Design review of a minibinder against a Flavobacteriales DUF4878 domain-containing protein

The surface the binder covered on this DUF4878 domain-containing protein from Flavobacteriales was made of helices and loops from two regions far apart in sequence. Both offered exposed hydrophobic side chains alongside polar and charged groups. The binder was an 80-residue design with three helices. All structures and outcomes described here were predicted by computer, and none was checked by experiment.

Target sequence: MKRLFIIASFALMIISCKNDNIEIDSTSVQTFSETVDKISKALPVMQQDKFKEALQIIFEYNTSQSMDNEARWGIVRTLLDGKTVDEVFDIAEKVALQNKFTWNRNQVPLVNGIPKPGATETVETPAEPTSNVQRFDFSLKQDDTGISISPFFYNAQGEEIQLDQAVTATIEVFNSGNIVYTFRSTIDPNSMDDLYRKNAINIKYSSLDPSKLKNDRLDILVRIPNSERYLTNRKAVKVPLNLVGASEVVDSAAVESTPAHVSKEAGMVKSLSNRFMTNLSKKNYSGAFALTRSGEWNTFQKFSSDDVVKNLEQATINDAKVLDADEKVALVEVQANLKDQSSKTYQVTLEKINNKWFVVNFK

Starting binder sequence: MDKEKIKQFEEQAYFILERFINILRNTTDPEKFKEIYRLLKKLIEALRKEFKDLGIEDEQFEQMAKVVEALYEEFEEDEE

Co-folded model of the target and the binder:
Amino acid sequence: MKRLFIIASFALMIISCKNDNIEIDSTSVQTFSETVDKISKALPVMQQDKFKEALQIIFEYNTSQSMDNEARWGIVRTLLDGKTVDEVFDIAEKVALQNKFTWNRNQVPLVNGIPKPGATETVETPAEPTSNVQRFDFSLKQDDTGISISPFFYNAQGEEIQLDQAVTATIEVFNSGNIVYTFRSTIDPNSMDDLYRKNAINIKYSSLDPSKLKNDRLDILVRIPNSERYLTNRKAVKVPLNLVGASEVVDSAAVESTPAHVSKEAGMVKSLSNRFMTNLSKKNYSGAFALTRSGEWNTFQKFSSDDVVKNLEQATINDAKVLDADEKVALVEVQANLKDQSSKTYQVTLEKINNKWFVVNFK
Amino acid sequence: MDKEKIKQFEEQAYFILERFINILRNTTDPEKFKEIYRLLKKLIEALRKEFKDLGIEDEQFEQMAKVVEALYEEFEEDEE
């Protein structure tokens, strides 16, 4: 009987679990030390040593030996603020891999400590870890042909992130509770020559059956598969019923700019696009990179070595024209005269991320 | 100086800066941004001294240091 109570009590302690959401608090040196110690004591004994190794890896490889140790630990505290133990392990594993040695939380603690910077090591480089998409949202934009749906993905911290692989979205359009349109669309983050979010999901008014509409309100449900669940979101839009099911008429002479192109957002994205292209024309890759947020240009080295980026060297940048702009996404056309004296028109794609506009692509 | 050792130092410096630049870019709290910027400037000065001690003028490193200043300039323009 007493052994059964001990086993049940132990199982309850395990199930009631240490909160693996204990976060490092870098408000001060003391709060950092306290939360590190709290995390360490909550770990199994084997992982306590691995956690110490993880901190040492970050300290040795993400700081400079020529800095004083107080400043080096300031860098470590900054890097780890708000991180859980699993995130600290993830960081250390990535740092070790980048520095060409194998280390992970499940290995036996190192007998001789971690390798020091400058030691020679050859390690195969595995693929980067995938995104931690927690939620998604989308924006809707209408023109005279239909509805454009632009998806956005967010991590657990509420920050926008890029997908690491293509996903197939399911779109269901409802009117008065009835499905009136259903289709699938692929969102591919690796497409370099288009606005993958903007171009991946389009609903033409001519494709809707007007006999199924009882009013001018559509509810659009978008679902994205996830390994354990679907990520979903739903938004409503009012549609011009006179365009639903109507014949498509294309007249380039009748194309008109909407008032949205002259909004405050339009001025901001026009200015940003001009600054970005002008920086590239002057080989100011640092200034240009600071204006960007993109998975394809996720490091400065990748950005500054990109042939499309470098092609604008010594170009003359003409004024920009906003083709489209809403609260989250914009498209700006910029004409350039290249150094070979040819003329090329670029389309600059911009997105508002955490209430700030960034360049996310151009072609 | 050993070319391989110099290349290894350059790669390590770029790796450190890329990670810290990403932290700075993703920092939304203004007071935390300023603290991180100050620390990153100290790191850049330390790395610049190491480049100088090795007798290396590294354009890539200096462009990455300019990224940090450009991020700070954008931060200041958004502070209102």
């Amino acid at each position: 009987m007493k052994r059964l109570f001990i086993i049940a009590s132990f199982a309850l302690m395990i199930i009631s679990c240490k909160n693996d959401n204990i976060e490092i608090d870098s408000t001060s040196v003391q709060t950092f030390s306290e939360t590190v110690d709290k995390i360490s004591k909550a770990l199994p004994v084997m992982q306590q040593d691995k956690f110490k190794e993880a901190l040492q890896i970050i300290f040795e490889y993400n700081t400079s030996q020529s800095m004083d140790n107080e400043a080096r630990w300031g860098i470590v505290r900054t890097l780890l603020d708000g991180k859980t133990v699993d995130e600290v392990f993830d960081i250390a594993e990535k740092v070790a891999l980048q520095n060409k040695f194998t280390w992970n939380r499940n290995q036996v603690p190192l007998v001789n400590g971690i390798p020091k910077p400058g030691a020679t090591e050859t390690v195969e480089t595995p693929a980067e870890p995938t995104s931690n998409v927690q939620r998604f949202d989308f924006s809707l934009k209408q023109d005279d042909t239909g509805i454009s749906i632009s998806p956005f993905f967010y991590n657990a911290q509420g920050e926008e992130i890029q997908l690491d692989q293509a996903v197939t979205a399911t779109i269901e359009v409802f009117n008065s509770g009835n499905i009136v349109y259903t289709f699938r669309s692929t969102i591919d983050p690796n497409s370099m020559d288009d606005l993958y979010r903007k171009n991946a999901i389009n609903i033409k008014y001519s494709s809707l059956d007007p006999s199924k509409l009882k009013n001018d309100r559509l509810d659009i449900l978008v679902r994205i598969p996830n390994s354990e669940r679907y990520l979903t979101n739903r938004k409503a839009v009012k549609v011009p019923l006179n365009l639903v099911g109507a014949s498509e008429v294309v007249d380039s002479a009748a194309v008109e700019s909407t008032p949205a192109h002259v909004s405050k957002e339009a001025g901001m994205v026009k200015s940003l696009s001009n600054r970005f292209m002008t920086n590239l024309s002057k080989k100011n890759y640092s200034g240009a990179f600071a204006l960007t947020r993109s998975g394809e240009w996720n490091t400065f080295q990748k950005f500054s070595s990109d042939d499309v980026v470098k092609n604008l060297e010594q170009a003359t940048i003409n004024d920009a024209k906003v083709l489209d702009a809403d609260e989250k996404v914009a498209l700006v056309e910029v004409q350039a005269n290249l150094k070979d004296q040819s003329s090329k028109t670029y389309q600059v794609t911009l997105e508002k991320i955490n209430n700030k506009w960034f360049v996310v692509n151009f072609k | 100086m050993d070319k391989e050792k110099i290349k290894q130092f350059e790669e390590q410096a770029y790796f450190i800066l890329e990670r810290f630049i990403n932290i700075l870019r993703n920092t939304t709290d203004p007071e935390k941004f300023k603290e991180i910027y100050r620390l990153l400037k100290k790191l850049i000065e330390a790395l610049r001294k190491e480049f100088k001690d090795l007798g290396i003028e590294d354009e890539q490193f200096e462009q990455m240091a300019k990224v940090v200043e450009a991020l700070y300039e954008e931060f200041e323009e958004d502070e209102e």

At the start, the binder's second helix lay along the target's M67, G74, I75 and T78, its third covered the target's S286, F289, A290 and F300, and its first spanned both regions. Each variant was made from, and compared with, the best design so far, called the reference. Swaps always refer to binder residues.

1. K66D reversed a charge on the third helix, where the lysine had only grazed the target's S286. The variant ranked about level with the starting design, which remained the reference. Aspartate made the same marginal contact, so the position probably lay too far outside the interface for its charge to matter.

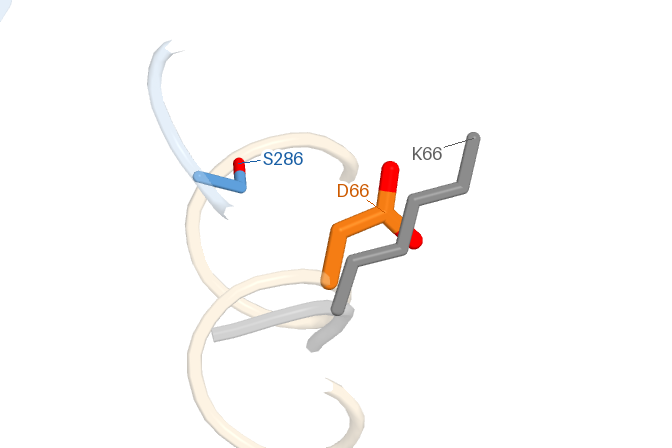
K66D beside the target's S286, with the old side chain in gray, the new one in orange and target residues in blue. Each close-up shows one of several predicted models, with close polar atoms joined by dashes; only those that persist from model to model count as bonds in the text.

2. I16K replaced a first-helix isoleucine that had rested against the target's N62. Predicted affinity was higher, and this variant became the reference. Lysine kept the N62 contact and added a hydrogen bond to the backbone of the target's T63, while the binder's L43 also came against T63. The binder's Q12 lost its bond to the target's Y61 backbone, and the binder's E18 lost contact with the target's F300. A long side chain ending in a hydrogen-bond donor likely suited this polar loop well enough to outweigh those losses.

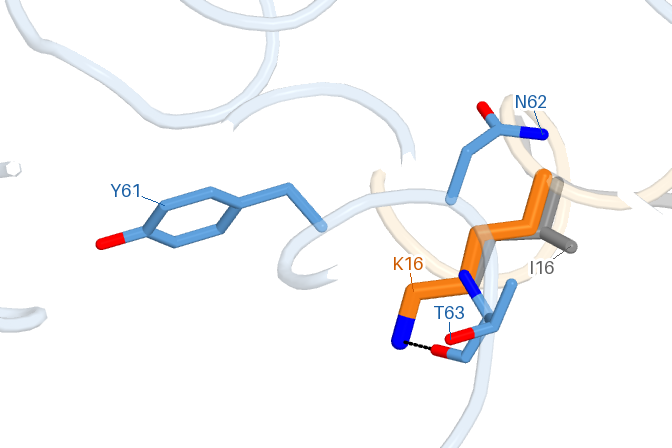
I16K with the target's Y61, N62 and T63.

3. F15I/E18N shortened two first-helix side chains. F15 had lain against the target's K94, V95 and Q98, and E18 had touched the target's T299 and hydrogen-bonded to its Q301. The pair ranked worse and was dropped. Isoleucine scarcely reached Q98, whereas asparagine kept both of the glutamate's partners and added a bond to the target's F300 backbone. New hydrogen bonds from the binder's R19 and N26 did not make up the difference. Losing the broad aromatic face was a plausible cause, though neither swap was tried alone.

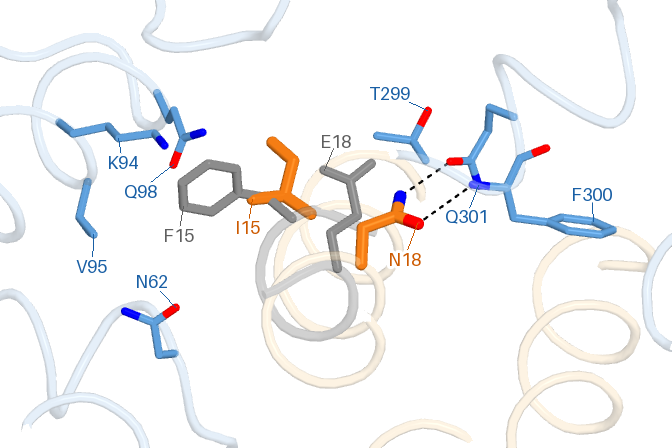
F15I/E18N among the target's K94, V95, Q98, T299, F300 and Q301.

4. Q12K/Q60T changed a first-helix glutamine that had touched and hydrogen-bonded to the target's N99, and a third-helix glutamine that had leaned on the target's F300. The modelled interaction became far weaker, and the reference stood. The binder adopted a different pose, in which K12 had no stable partner and T60 met the target's Q301. With both swaps present and the whole binder moved, this variant alone could not show which was responsible.

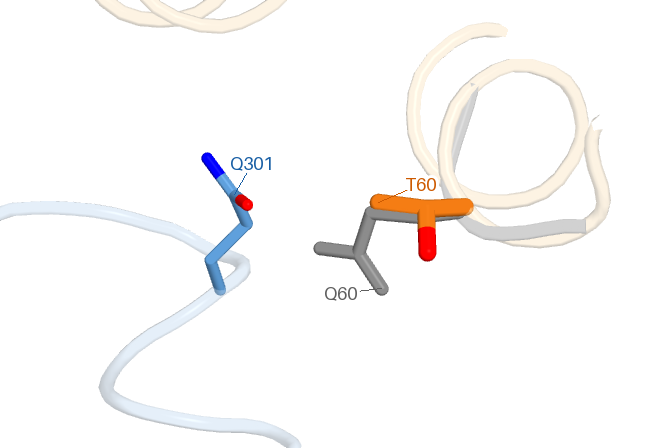
Q60T near the target's Q301, with the previous binder superimposed on the new pose.

5. Q12K was then made alone, again replacing the glutamine bonded to the target's N99. Predicted affinity was essentially unchanged, and the swap was not kept. Lysine still lay against N99 without the hydrogen bond, suggesting that the bond contributed little. The large drop in variant 4 therefore pointed to Q60T, or to the two swaps in combination.

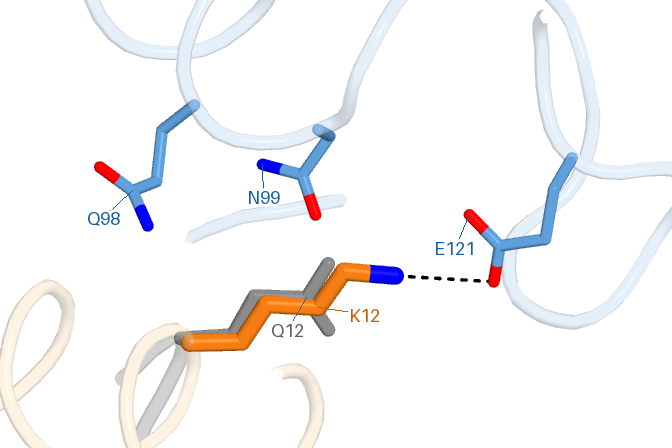
Q12K with the target's Q98 and N99.

6. L43Y put an aromatic ring on the second helix, where leucine had nestled among the target's T63, M67 and I75. This variant ranked far lower and was discarded. The pose shifted, leaving tyrosine only brushing the target's V108, P109 and V111. The binder's Q12, K16 and Q60 also lost their links to the target's N99, T63 backbone and F300, respectively. The larger, rigid ring with its polar hydroxyl probably could not fit the space that leucine had filled.

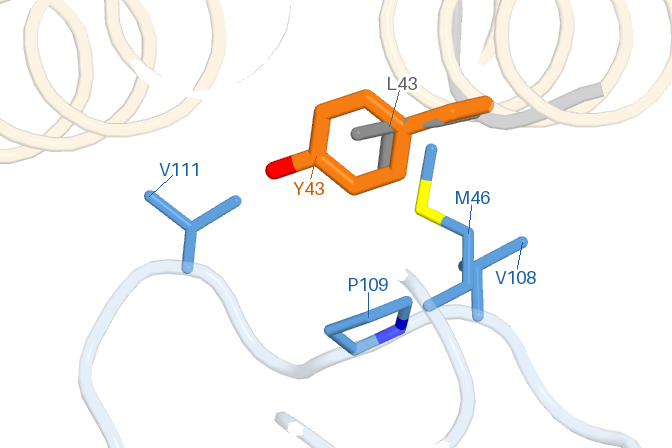
L43Y near the target's V108, P109 and V111, with the previous binder superimposed on the new pose.

7. E74L removed a third-helix glutamate that had formed a salt bridge with the target's R275 and touched its L291. The ranking hardly moved, so glutamate stayed. Leucine lay against the target's A290 and L291, and the binder's N26 gained a hydrogen bond to the target's R293. These gains may have offset the lost salt bridge at a site with both charged and hydrophobic neighbors.

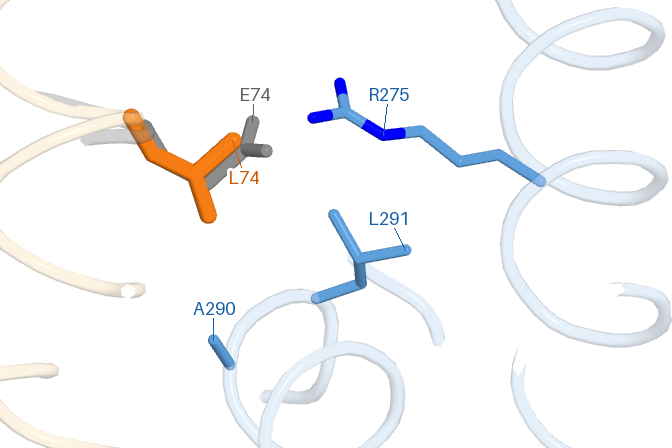
E74L with the target's R275, A290 and L291.

8. K16L replaced the lysine that had touched the target's N62 and bonded to its T63 backbone. Predicted affinity was lower, and lysine was retained. Leucine still reached N62 but had no side-chain donor for T63. The binder's E18 gained backbone hydrogen bonds to the target's F300 and Q301, while the binder's Q60 lost contact with F300. As with the original isoleucine, hydrophobic contact alone seemed to serve this loop less well.

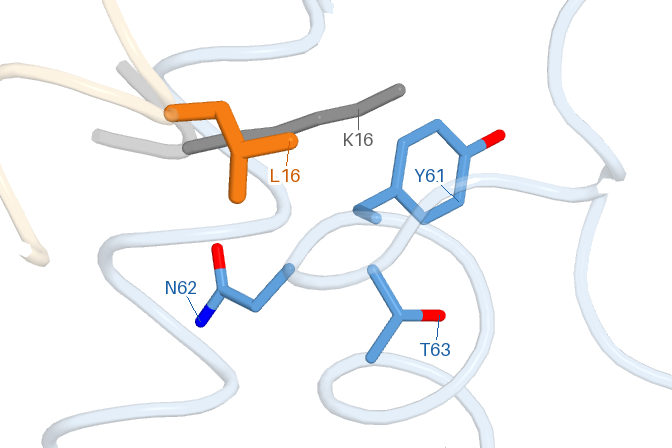
K16L with the target's Y61, N62 and T63.

9. N26E/K32R altered a first-helix asparagine that had been just within reach of the target's R293, and a second-helix lysine that had formed a salt bridge with the target's D81. The variant ranked higher, and both swaps entered the reference. Glutamate settled against R293, arginine preserved the D81 salt bridge, and the binder's R25 no longer sat close to the like-charged R293. An acidic residue may have eased that crowding of positive charge, and arginine may have paired better with aspartate, but the two contributions were not separated.

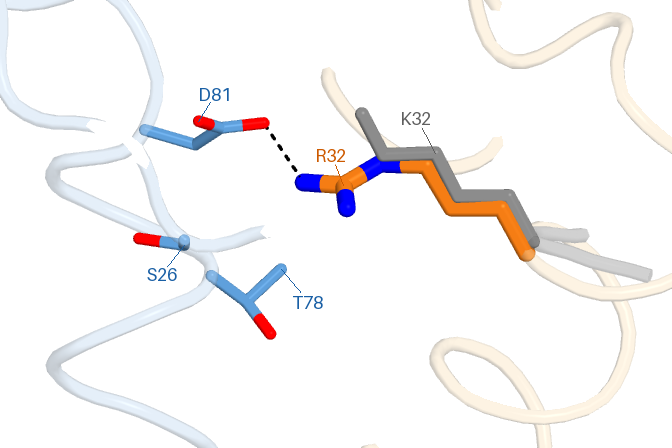
K32R with the target's T78 and D81.

10. Q60E put a negative charge on the third-helix glutamine, which in the current reference lay against the target's Q301. The modelled interaction weakened, so the swap was set aside. Glutamate held no consistent contact, and the binder's F15 lost touch with the target's K94. Together with variant 4, this suggested a preference for a long, neutral side chain here, although the modest contacts of Q60 did not fully explain its sensitivity.

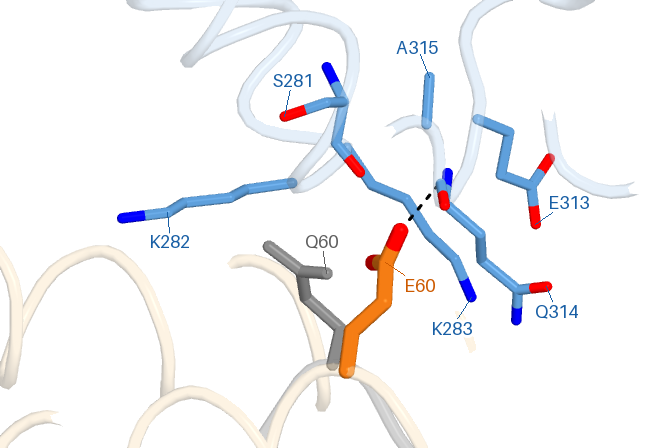
Q60E with the target's S281, K282, K283 and E313, with the previous binder superimposed on the new pose.

11. Q8E made the same chemical change early in the first helix, where glutamine had touched the target's K100. It ranked much like the reference and was not adopted. Glutamate stayed against K100 without forming a salt bridge, and the binder's Q12 lost its hydrogen bond to the target's N99. Simply placing opposite charges near each other appeared to bring no net gain.

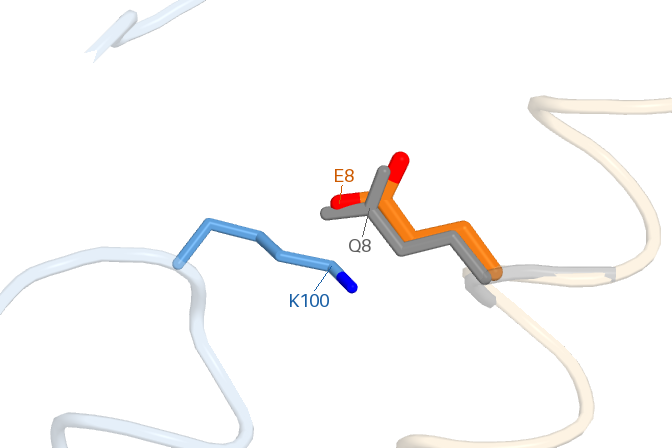
Q8E beside the target's K100.

12. K16L/N22A replaced the lysine bonded to the target's T63 backbone and a first-helix asparagine bonded to the target's N298 backbone. The variant ranked worse, leaving the reference in place. Leucine kept only N62, alanine had no lasting contact, and the binder's L43 drew away from T63. The binder's Q12 and E18 recovered their bonds to the target's Y61 and F300 backbones. Since K16L had already ranked worse alone, the cost of N22A, if any, remained unclear.

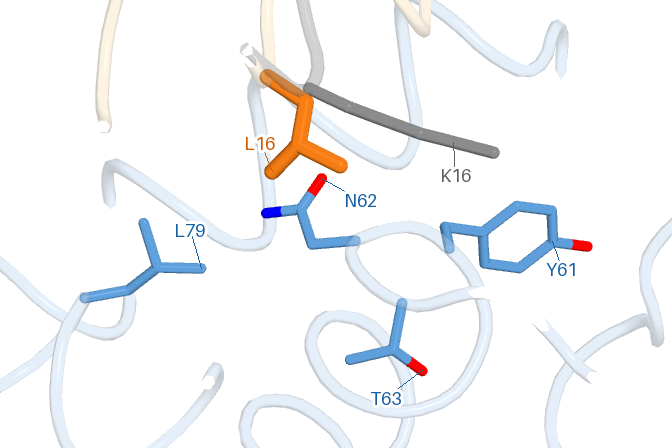
K16L with the target's Y61, N62, T63 and L79.

13. F20M exchanged a first-helix ring that had sat on the target's I75 and T78 for a flexible hydrophobic chain. The modelled interaction grew stronger, making this the new reference. Methionine kept both contacts and also reached the target's L79. Elsewhere, the binder's E18 bonded to the target's Q301, the binder's R25 bonded to the target's W297 backbone, and the binder's K42 formed a salt bridge with the target's D68. Methionine probably followed the contour of the target helix more closely, letting the rest of the binder settle.

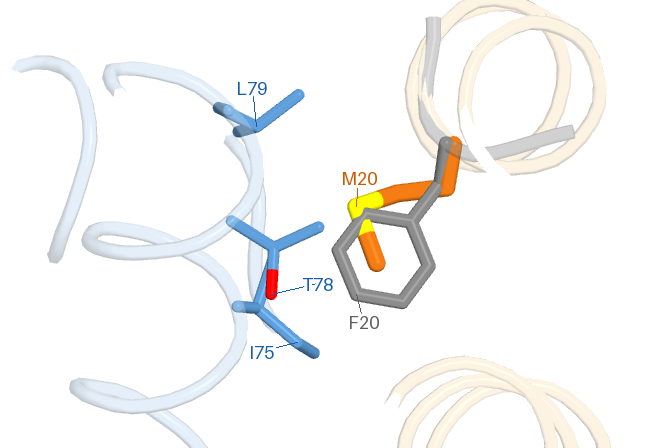
F20M against the target's I75, T78 and L79.

14. K42A trimmed the second-helix lysine that had just paired with the target's D68. There was no appreciable change in predicted affinity, and lysine stayed. Alanine made only glancing contact with the target's M67. The salt bridge thus seemed dispensable and was unlikely to account for the gain from F20M.

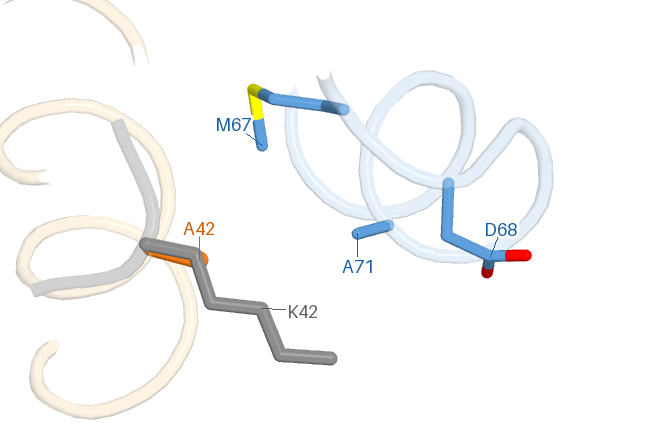
K42A with the target's M67, D68 and A71.

15. K16L was made with M20 now present, once more replacing the lysine that had met the target's N62 and T63 backbone. It ranked far worse, and the reference was kept. Leucine held only N62, and the binder's F15, K42 and L43 lost contact with the target's V95, D68 and T63, respectively. The binder's E18 again gained backbone bonds to the target's F300 and Q301. That recurring trade suggested that lysine helped set how the binder sat between the two regions.

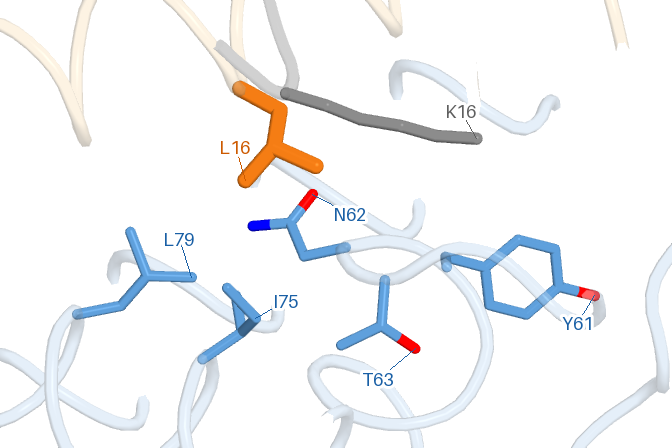
K16L with the target's Y61, N62, T63, I75 and L79.

The best design overall was variant 13, carrying I16K/F20M/N26E/K32R. It ranked far better than the starting design, and its interface was predicted with confidence.

Final binder sequence: MDKEKIKQFEEQAYFKLERMINILRETTDPERFKEIYRLLKKLIEALRKEFKDLGIEDEQFEQMAKVVEALYEEFEEDEE

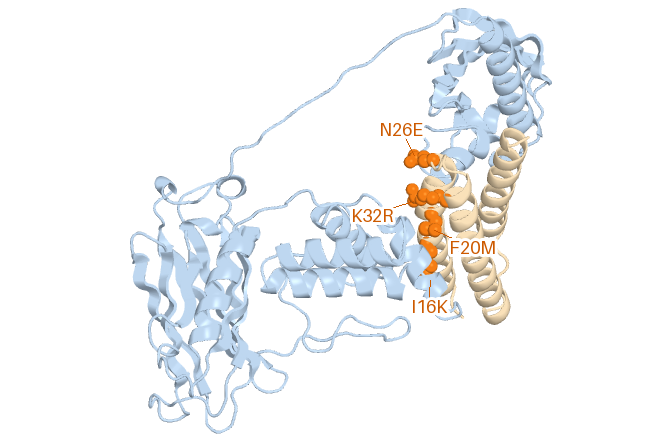
The whole final complex, with the target in pale blue, the binder in pale orange and the side chains that differ from the start as orange spheres.

For this target, the predictions favored hydrophobic side chains of the right shape, supported by a well-placed hydrogen bond. The clearest preferences in the binder were lysine at 16 to reach the target's T63 backbone, methionine at 20 across the target's I75, T78 and L79, and leucine at 43 against the target's T63, M67 and I75. Glutamine was preferred at 60. The binder's E26 and R32, facing the target's R293 and D81, were favored as a pair, as were its F15 and E18, facing the target's V95 and Q301. The binder's I23, I36, M64, V67 and L71 supplied further hydrophobic contact but were never varied.

Binder positions 8, 12, 42, 66 and 74 each tolerated the substitution tried, even where it removed a salt bridge or hydrogen bond. The predictions argued against a purely aliphatic residue at 16, a bulky tyrosine at 43, an acidic residue at 60 (and probably threonine there), and shortening the side chains at 15 and 18 together.